A tyrosine on one of the target's helices offers a broad aromatic face to a binder. It lies beside a strand whose backbone is available for pairing. The target is a cytokinin riboside 5'-monophosphate phosphoribohydrolase from Rhodobacterales, and the binder is a 73-residue minibinder.

Target sequence: MAVTSVCVYCGSRMGAKPAYEAAARDFGTGLAEAGLRLVYGAGDVGLMGTVARAAQAAGGETFGVIPEHLVKQEVGKRDLTTYVVTETMHERKKVMLYNADAVVLLPGGMGSLDELFEAITWRQLGLHNKPIVVLNTEGYWEPLRALITHVVEEGFADAAHAAHLQWVDTPEAALASLQS

Starting binder: MVDESRRYSFDELRAAAERLGWSVRRARDAQGNRIVELRRGRTRAIIPVRNRNRALKRFVAGEQEAAAEEADQ

Predicted structure:
Amino acid sequence: MAVTSVCVYCGSRMGAKPAYEAAARDFGTGLAEAGLRLVYGAGDVGLMGTVARAAQAAGGETFGVIPEHLVKQEVGKRDLTTYVVTETMHERKKVMLYNADAVVLLPGGMGSLDELFEAITWRQLGLHNKPIVVLNTEGYWEPLRALITHVVEEGFADAAHAAHLQWVDTPEAALASLQS
Amino acid sequence: MVDESRRYSFDELRAAAERLGWSVRRARDAQGNRIVELRRGRTRAIIPVRNRNRALKRFVAGEQEAAAEEADQ
């Protein structure tokens, strides 16, 4: 099935390294240039804002989802192609995933991990079969890789489920994996 | 179901959204910009008027797919 919409999980902050912002900008630009719709958390701060502004600047469509109680904190970006306000975080995650054909994880914090693990768990349970790509900019997600490996080694998950995650190091590689 | 390769009028797309339980109205946001607002329960979707047909078409297509997947669960 061809990918036409990509759900991006990323931080509401810029993080410690300029490379995180550069990756978000390059990935957002690349999505738009490839004709892929950005689906994301509708925030105008941090890496969320960076990816959305880059996609818009390159002429891409943007689909943002934010629960009412986070609109102030994440500064809801209302100039998107579609801006969805949900009652709950549960609905936010559901709407984001159901409206995308693939998931890409950029650098981020606890909220990004929450979203990622729900997507992993839903795929593990057979509720979707969407690609899940981890953009491991400058090794930011190596601790996550180690944690998932450990979970498998300790017998709490199968290696086959961990293998659902596709690990790439650059925005270009992430985009290439979505287009095959 | 909405066909991504076909063009639809606003009224066709509105009707499809309404069949999925969305109310659709023209409105203004807090900054006075013209929008199309969709509501279902406490969830609302806001589409700027300049993007209305393409964005509404993709919104309806996604909602049809979500409804189909929920029925299969």

All structures and binding outcomes here are computed, and none has been measured.

At the start, the binder's third strand pairs with the target's Tyr83 and Val85, while its second helix reaches from the target's Glu61 to that tyrosine, Tyr98. Each round changes the best binder so far, called the incumbent, and is judged against it.

Problem: What do R50K and E69N do to the binder's predicted affinity?

Solution: Nothing meaningful, so the incumbent stays. Binder loop position 50 has no steady contact as either residue. On the helix, Asn69 rests against the target's Tyr98, which Glu69 only grazes, but the binder's Glu70 slips off that ring, perhaps cancelling any gain.

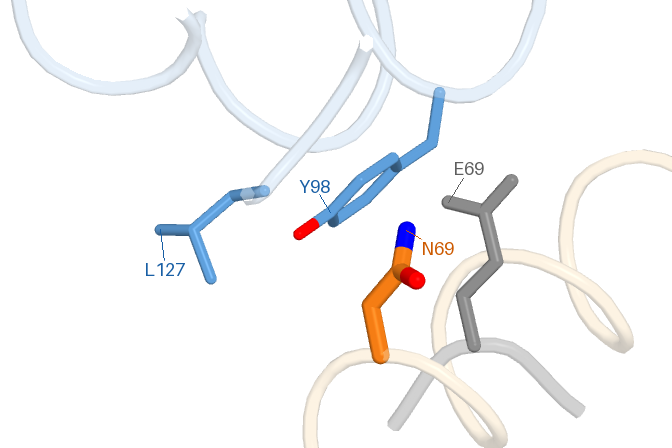
E69N near the target's Tyr98 and Leu127, with the old side chain gray, the new one orange and target residues blue. Only one of the repeated predictions is pictured each time, with dashes for its possible hydrogen bonds; the description keeps to bonds found in a majority of the models.

Problem: In short, what is the expected effect of A66L?

Solution: It is expected to enhance binding, and this design becomes the incumbent. Ala66, on the binder's helix, touches only the target's Tyr98, whereas leucine also reaches Lys94. The larger nonpolar side chain probably covers more of the ring and the lysine's hydrocarbon stem.

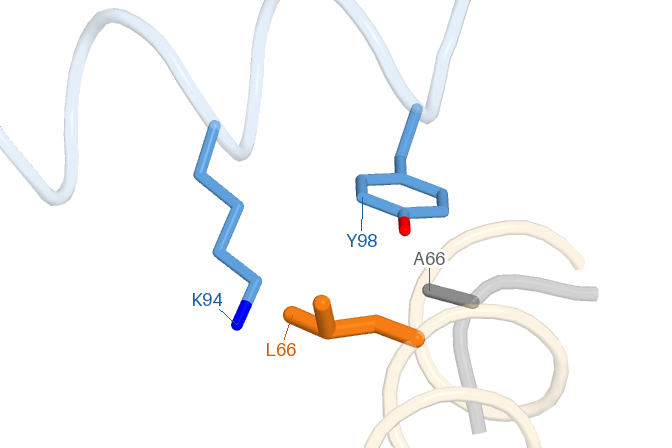
A66L with the target's Lys94 and Tyr98.

Problem: Do R58T and L66M reduce predicted affinity?

Solution: Yes, sharply, and both are dropped. The incumbent's helical Arg58 forms a salt bridge with the target's Glu61 and a hydrogen bond with Ser5. Threonine is short and uncharged, and methionine is more flexible than the leucine against the target's Tyr98. The variant has no reliably modelled position on the target, and either change could be responsible.

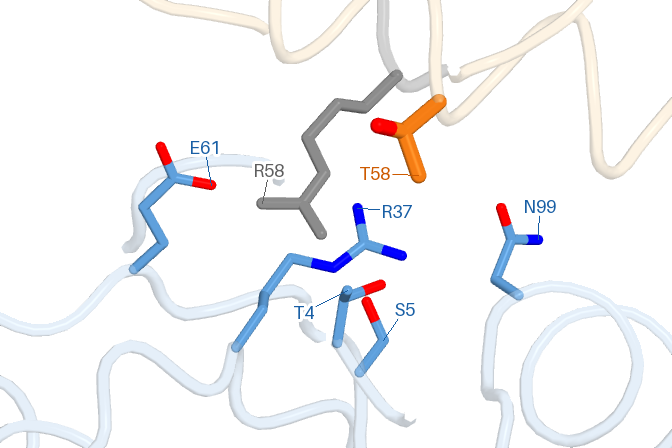
R58T with the target's Thr4, Ser5, Arg37, Glu61 and Asn99.

Problem: What is the predicted effect of F59V on binding or two?

Solution: Strongly negative, so Phe59 stays. This ring on the binder's helix lies against the target's Phe63, and with valine no dependable complex emerges. The smaller side chain probably leaves a gap where the rings meet.

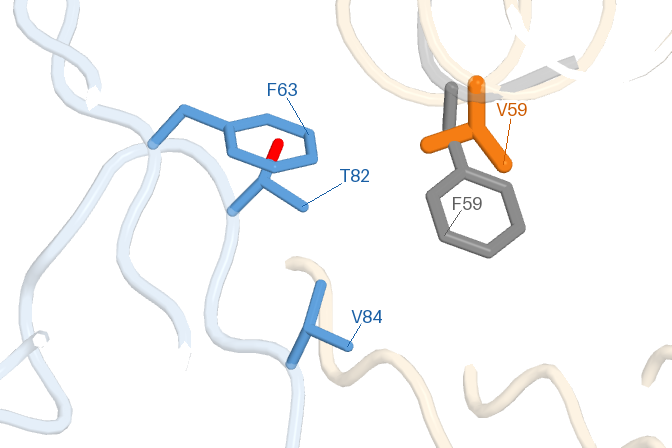
F59V with the target's Phe63, Thr82 and Val84.

Problem: Plainly, does I47Y help or harm predicted binding?

Solution: It harms it greatly and is discarded. Ile47, on the binder's pairing strand, sits against the target's Thr82. With tyrosine the docking becomes uncertain, suggesting that this spot needs a compact, nonpolar side chain.

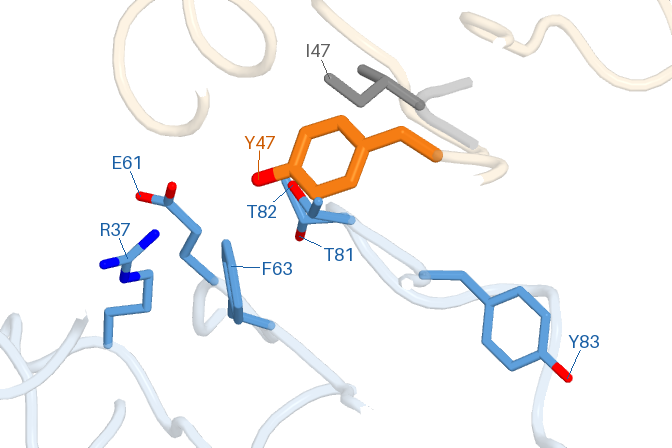
I47Y overlaid on the earlier pose, with the target's Arg37, Glu61, Phe63, Thr81, Thr82 and Tyr83.

Problem: Is modelled binding better after R42H, or not?

Solution: It is far worse, so Arg42 stays. Histidine in this binder loop still touches the target's Glu87 but, being shorter and mostly neutral, loses the salt bridge. The binder's neighbouring Thr43 also loses its hydrogen bond to the target's Glu91, so this end of the strand may loosen.

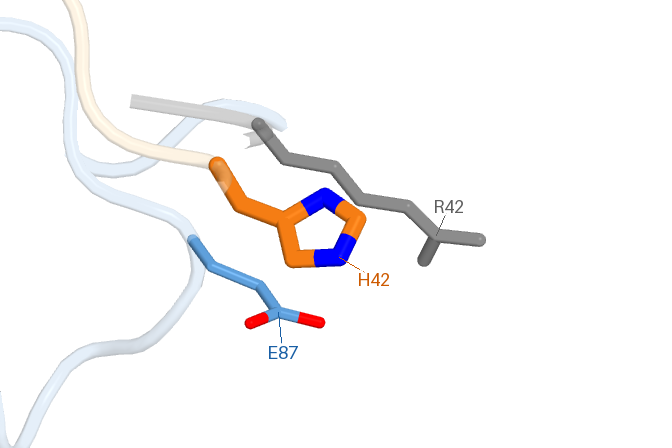
R42H with the target's Glu87.

Problem: What do I47E and G62E do to predicted affinity?

Solution: They lower it greatly, and neither is kept. One puts a charge where the binder's Ile47 meets the target's Thr82. The other adds a charged side chain at a helical glycine that skims the target's Asn99. Burying either charge could be costly, but there is no trustworthy model of the complex to show which matters.

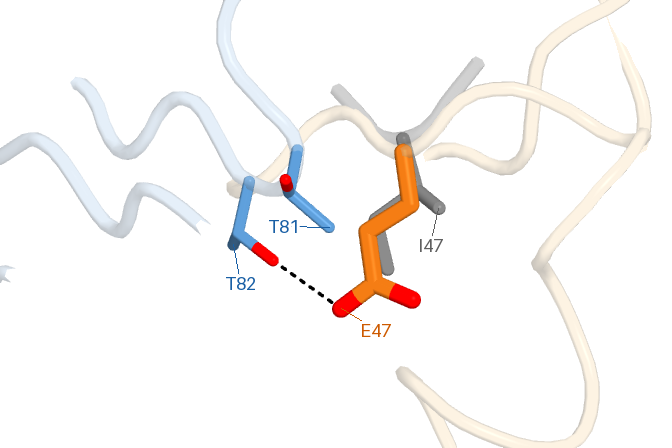
I47E with the target's Thr81 and Thr82.

Problem: Briefly, what effect is L66I expected to have?

Solution: It is expected to enhance binding greatly, giving a new incumbent. Isoleucine keeps leucine's contacts with the target's Lys94 and Tyr98 and adds Val95. The two side chains are the same size, so branching nearer the backbone probably fits this patch better.

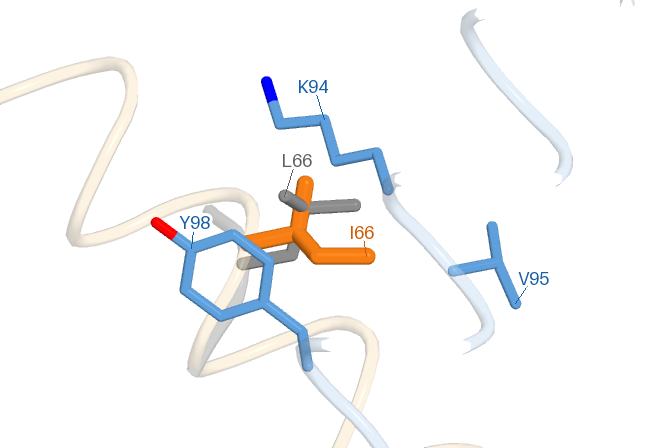
L66I with the target's Lys94, Val95 and Tyr98.

Problem: Do I47W and R54Y reduce predicted affinity?

Solution: Yes, by a wide margin, and the incumbent stands. Tryptophan brings great bulk beside the target's Thr82, while tyrosine cannot replace the salt bridge from the binder's helical Arg54 to the target's Glu61. Either may explain why no convincing arrangement is found.

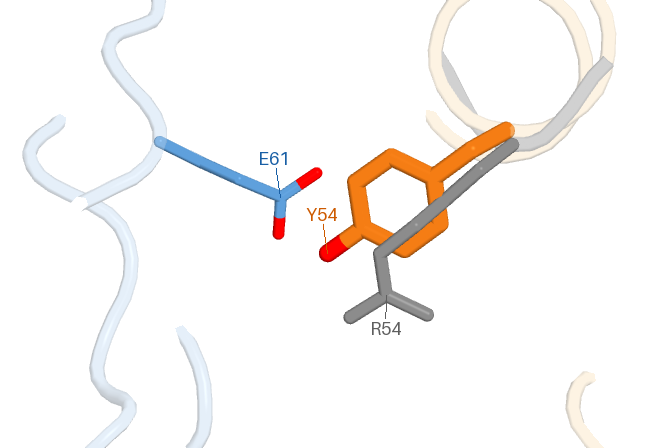
R54Y overlaid on the earlier pose, with the target's Glu61.

Problem: In a word or two, what is the computed effect of T43H and R54D on binding?

Solution: Strongly negative, and both are discarded. Thr43, on the binder's strand, nestles against the target's Thr86 and hydrogen-bonds to Glu91, where histidine may not fit. Aspartate at binder position 54 could repel the target's Glu61. The binder cannot be placed reliably, and the two effects cannot be separated.

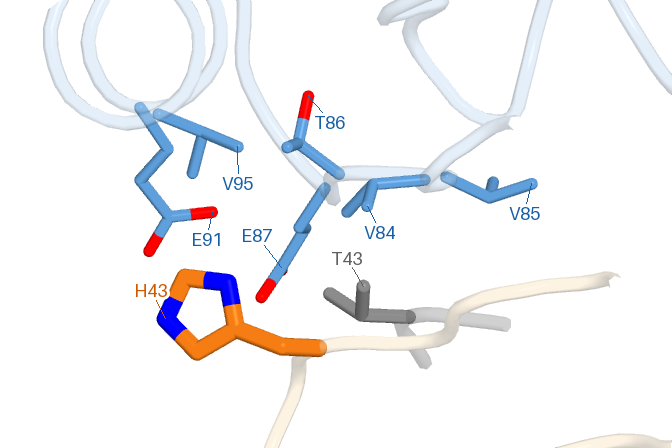
T43H with the target's Val84, Val85, Thr86, Glu87, Glu91 and Val95.

Problem: Put simply, does P48R help or harm predicted binding?

Solution: It harms it greatly, so the incumbent stays. Pro48, on the binder's strand, only brushes the target's Leu80 and Thr81. Arginine, which has the backbone NH that proline lacks, pairs with the target's Thr81, hydrogen-bonds to the Arg78 backbone and lies against Asp79. These added contacts do not explain the loss.

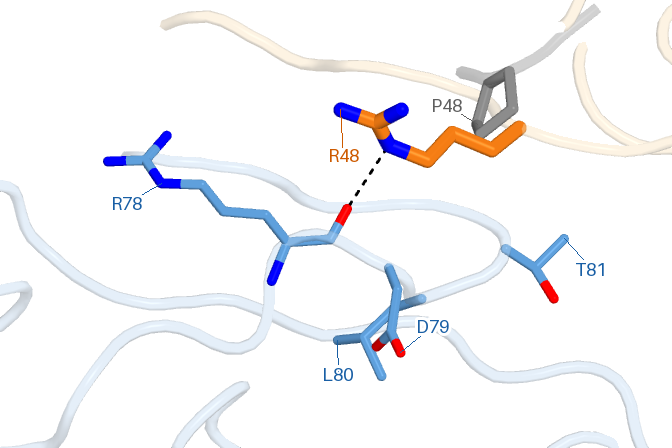
P48R with the target's Arg78, Asp79, Leu80 and Thr81.

Problem: Is predicted binding better after E65A and I66E, or not?

Solution: It is much worse, and neither is kept. Binder position 65 loses its faint touch on the target's Tyr98. Glu66 gains a salt bridge with the target's Lys94 but gives up Val95, and the binder's Phe59 leaves the target's Val84. The charge pair may be poor compensation for nonpolar packing, though E65A could contribute.

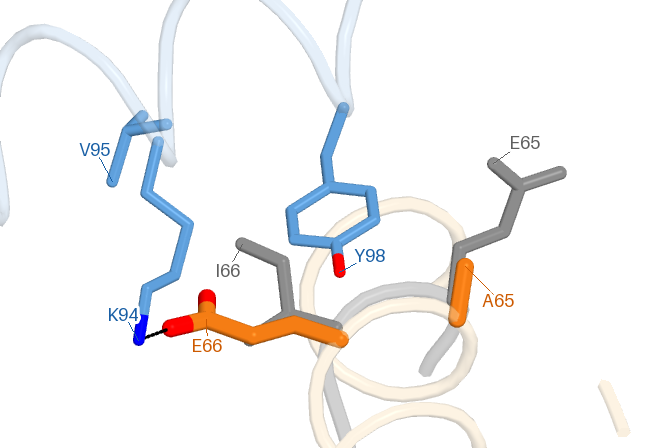
I66E and E65A with the target's Lys94, Val95 and Tyr98.

Problem: What do A55H and E69F do to modelled affinity?

Solution: They lower it steeply and are dropped. The binder docks differently. Its helical position 55 moves from the fringe of the target's Thr81 and Thr82 to Thr86, Glu87 and Glu91, while position 69 leaves Tyr98. Histidine may be too large for the original spot, but neither change is tested alone.

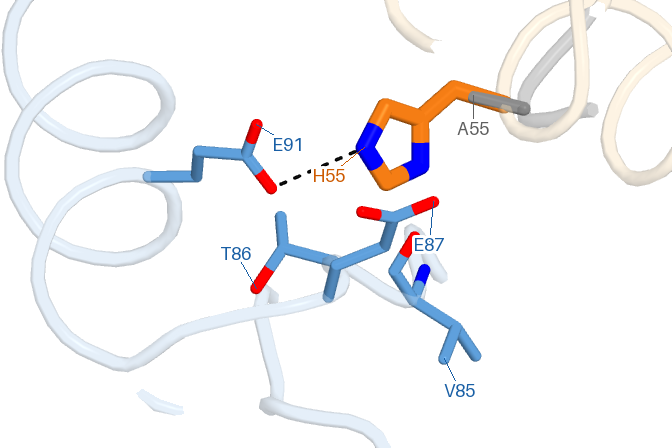
A55H with the target's Val85, Thr86, Glu87 and Glu91, the old binder overlaid on the new pose.

Problem: In brief, what is the expected effect of P48R and E63M?

Solution: They are expected to enhance binding, and both enter the incumbent. The binder's Arg48 repeats its earlier contacts and adds a hydrogen bond to the target's Leu80 backbone. On the helix, Met63 settles against the target's Val95, which Glu63 hardly reaches. Since P48R alone fares badly, E63M makes the difference, probably by replacing a charge beside a nonpolar patch. Whether methionine needs Arg48 is untested.

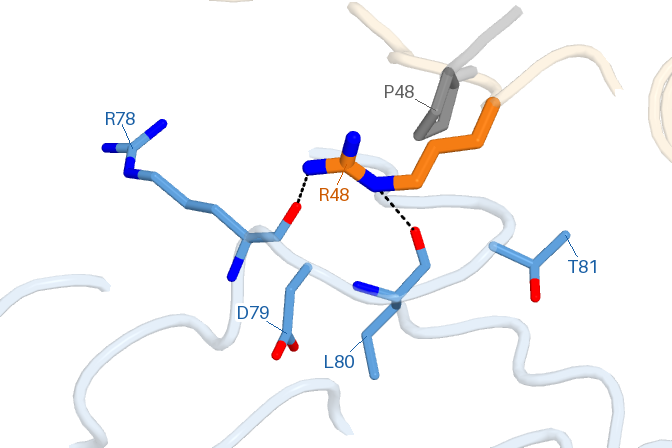
P48R with the target's Arg78, Asp79, Leu80 and Thr81.

Problem: Do R58Q and E70S reduce predicted affinity?

Solution: Yes, substantially, so neither is adopted. The binder's Gln58 loses arginine's salt bridge to the target's Glu61 and its hydrogen bonds to Thr4 and Ser5. Ser70 gives up the salt bridge to the target's Lys94. Losing charge pairs at two separate points along the helix plausibly explains the drop, in unknown shares.

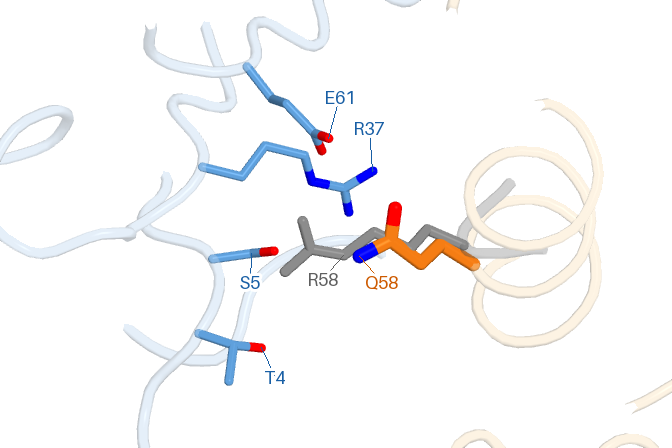
R58Q with the target's Thr4, Ser5, Arg37 and Glu61.

Problem: What is the predicted effect of E65D on binding?

Solution: Neutral, and the incumbent stays. The binder's Asp65 rests on the target's Tyr98, which Glu65 only grazes. The charge is unchanged, and the extra contact seems to matter little.

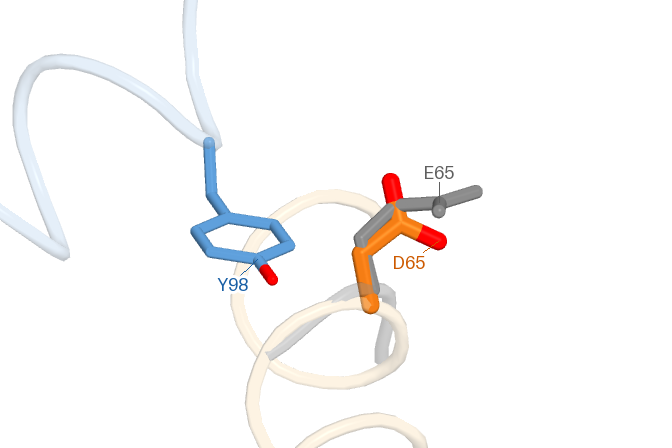
E65D with the target's Tyr98.

The best design overall carries P48R, E63M and A66I, the last reached by way of leucine. It is predicted to bind far better than the start, with a confidently modelled interface.

Final binder: MVDESRRYSFDELRAAAERLGWSVRRARDAQGNRIVELRRGRTRAIIRVRNRNRALKRFVAGMQEIAAEEADQ

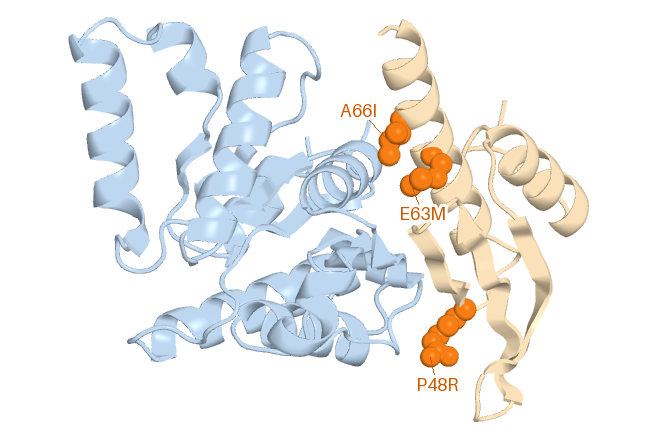
The whole final complex, with the target pale blue, the binder pale orange and side chains that differ from the start as orange spheres.

The predictions favor a binder that pairs a strand with the target's Thr81, Tyr83 and Val85 and lays nonpolar side chains against its Lys94, Val95 and Tyr98. On the binder, that means isoleucine at 66 and methionine at 63, with Arg48 supported only alongside that methionine. They also favor compact Ile47 against the target's Thr82, aromatic Phe59 against its Phe63, and Arg42 beside its Glu87.

The favored designs keep the binder's Thr43 by the target's Glu91, Arg44 by Glu68, Arg54 and Arg58 by Glu61, and Glu70 by Lys94, although none of these is tested alone. The predictions argue against a large ring at binder position 47, valine at 59 and histidine at 42, and more tentatively against charge at 47, 62 or 66.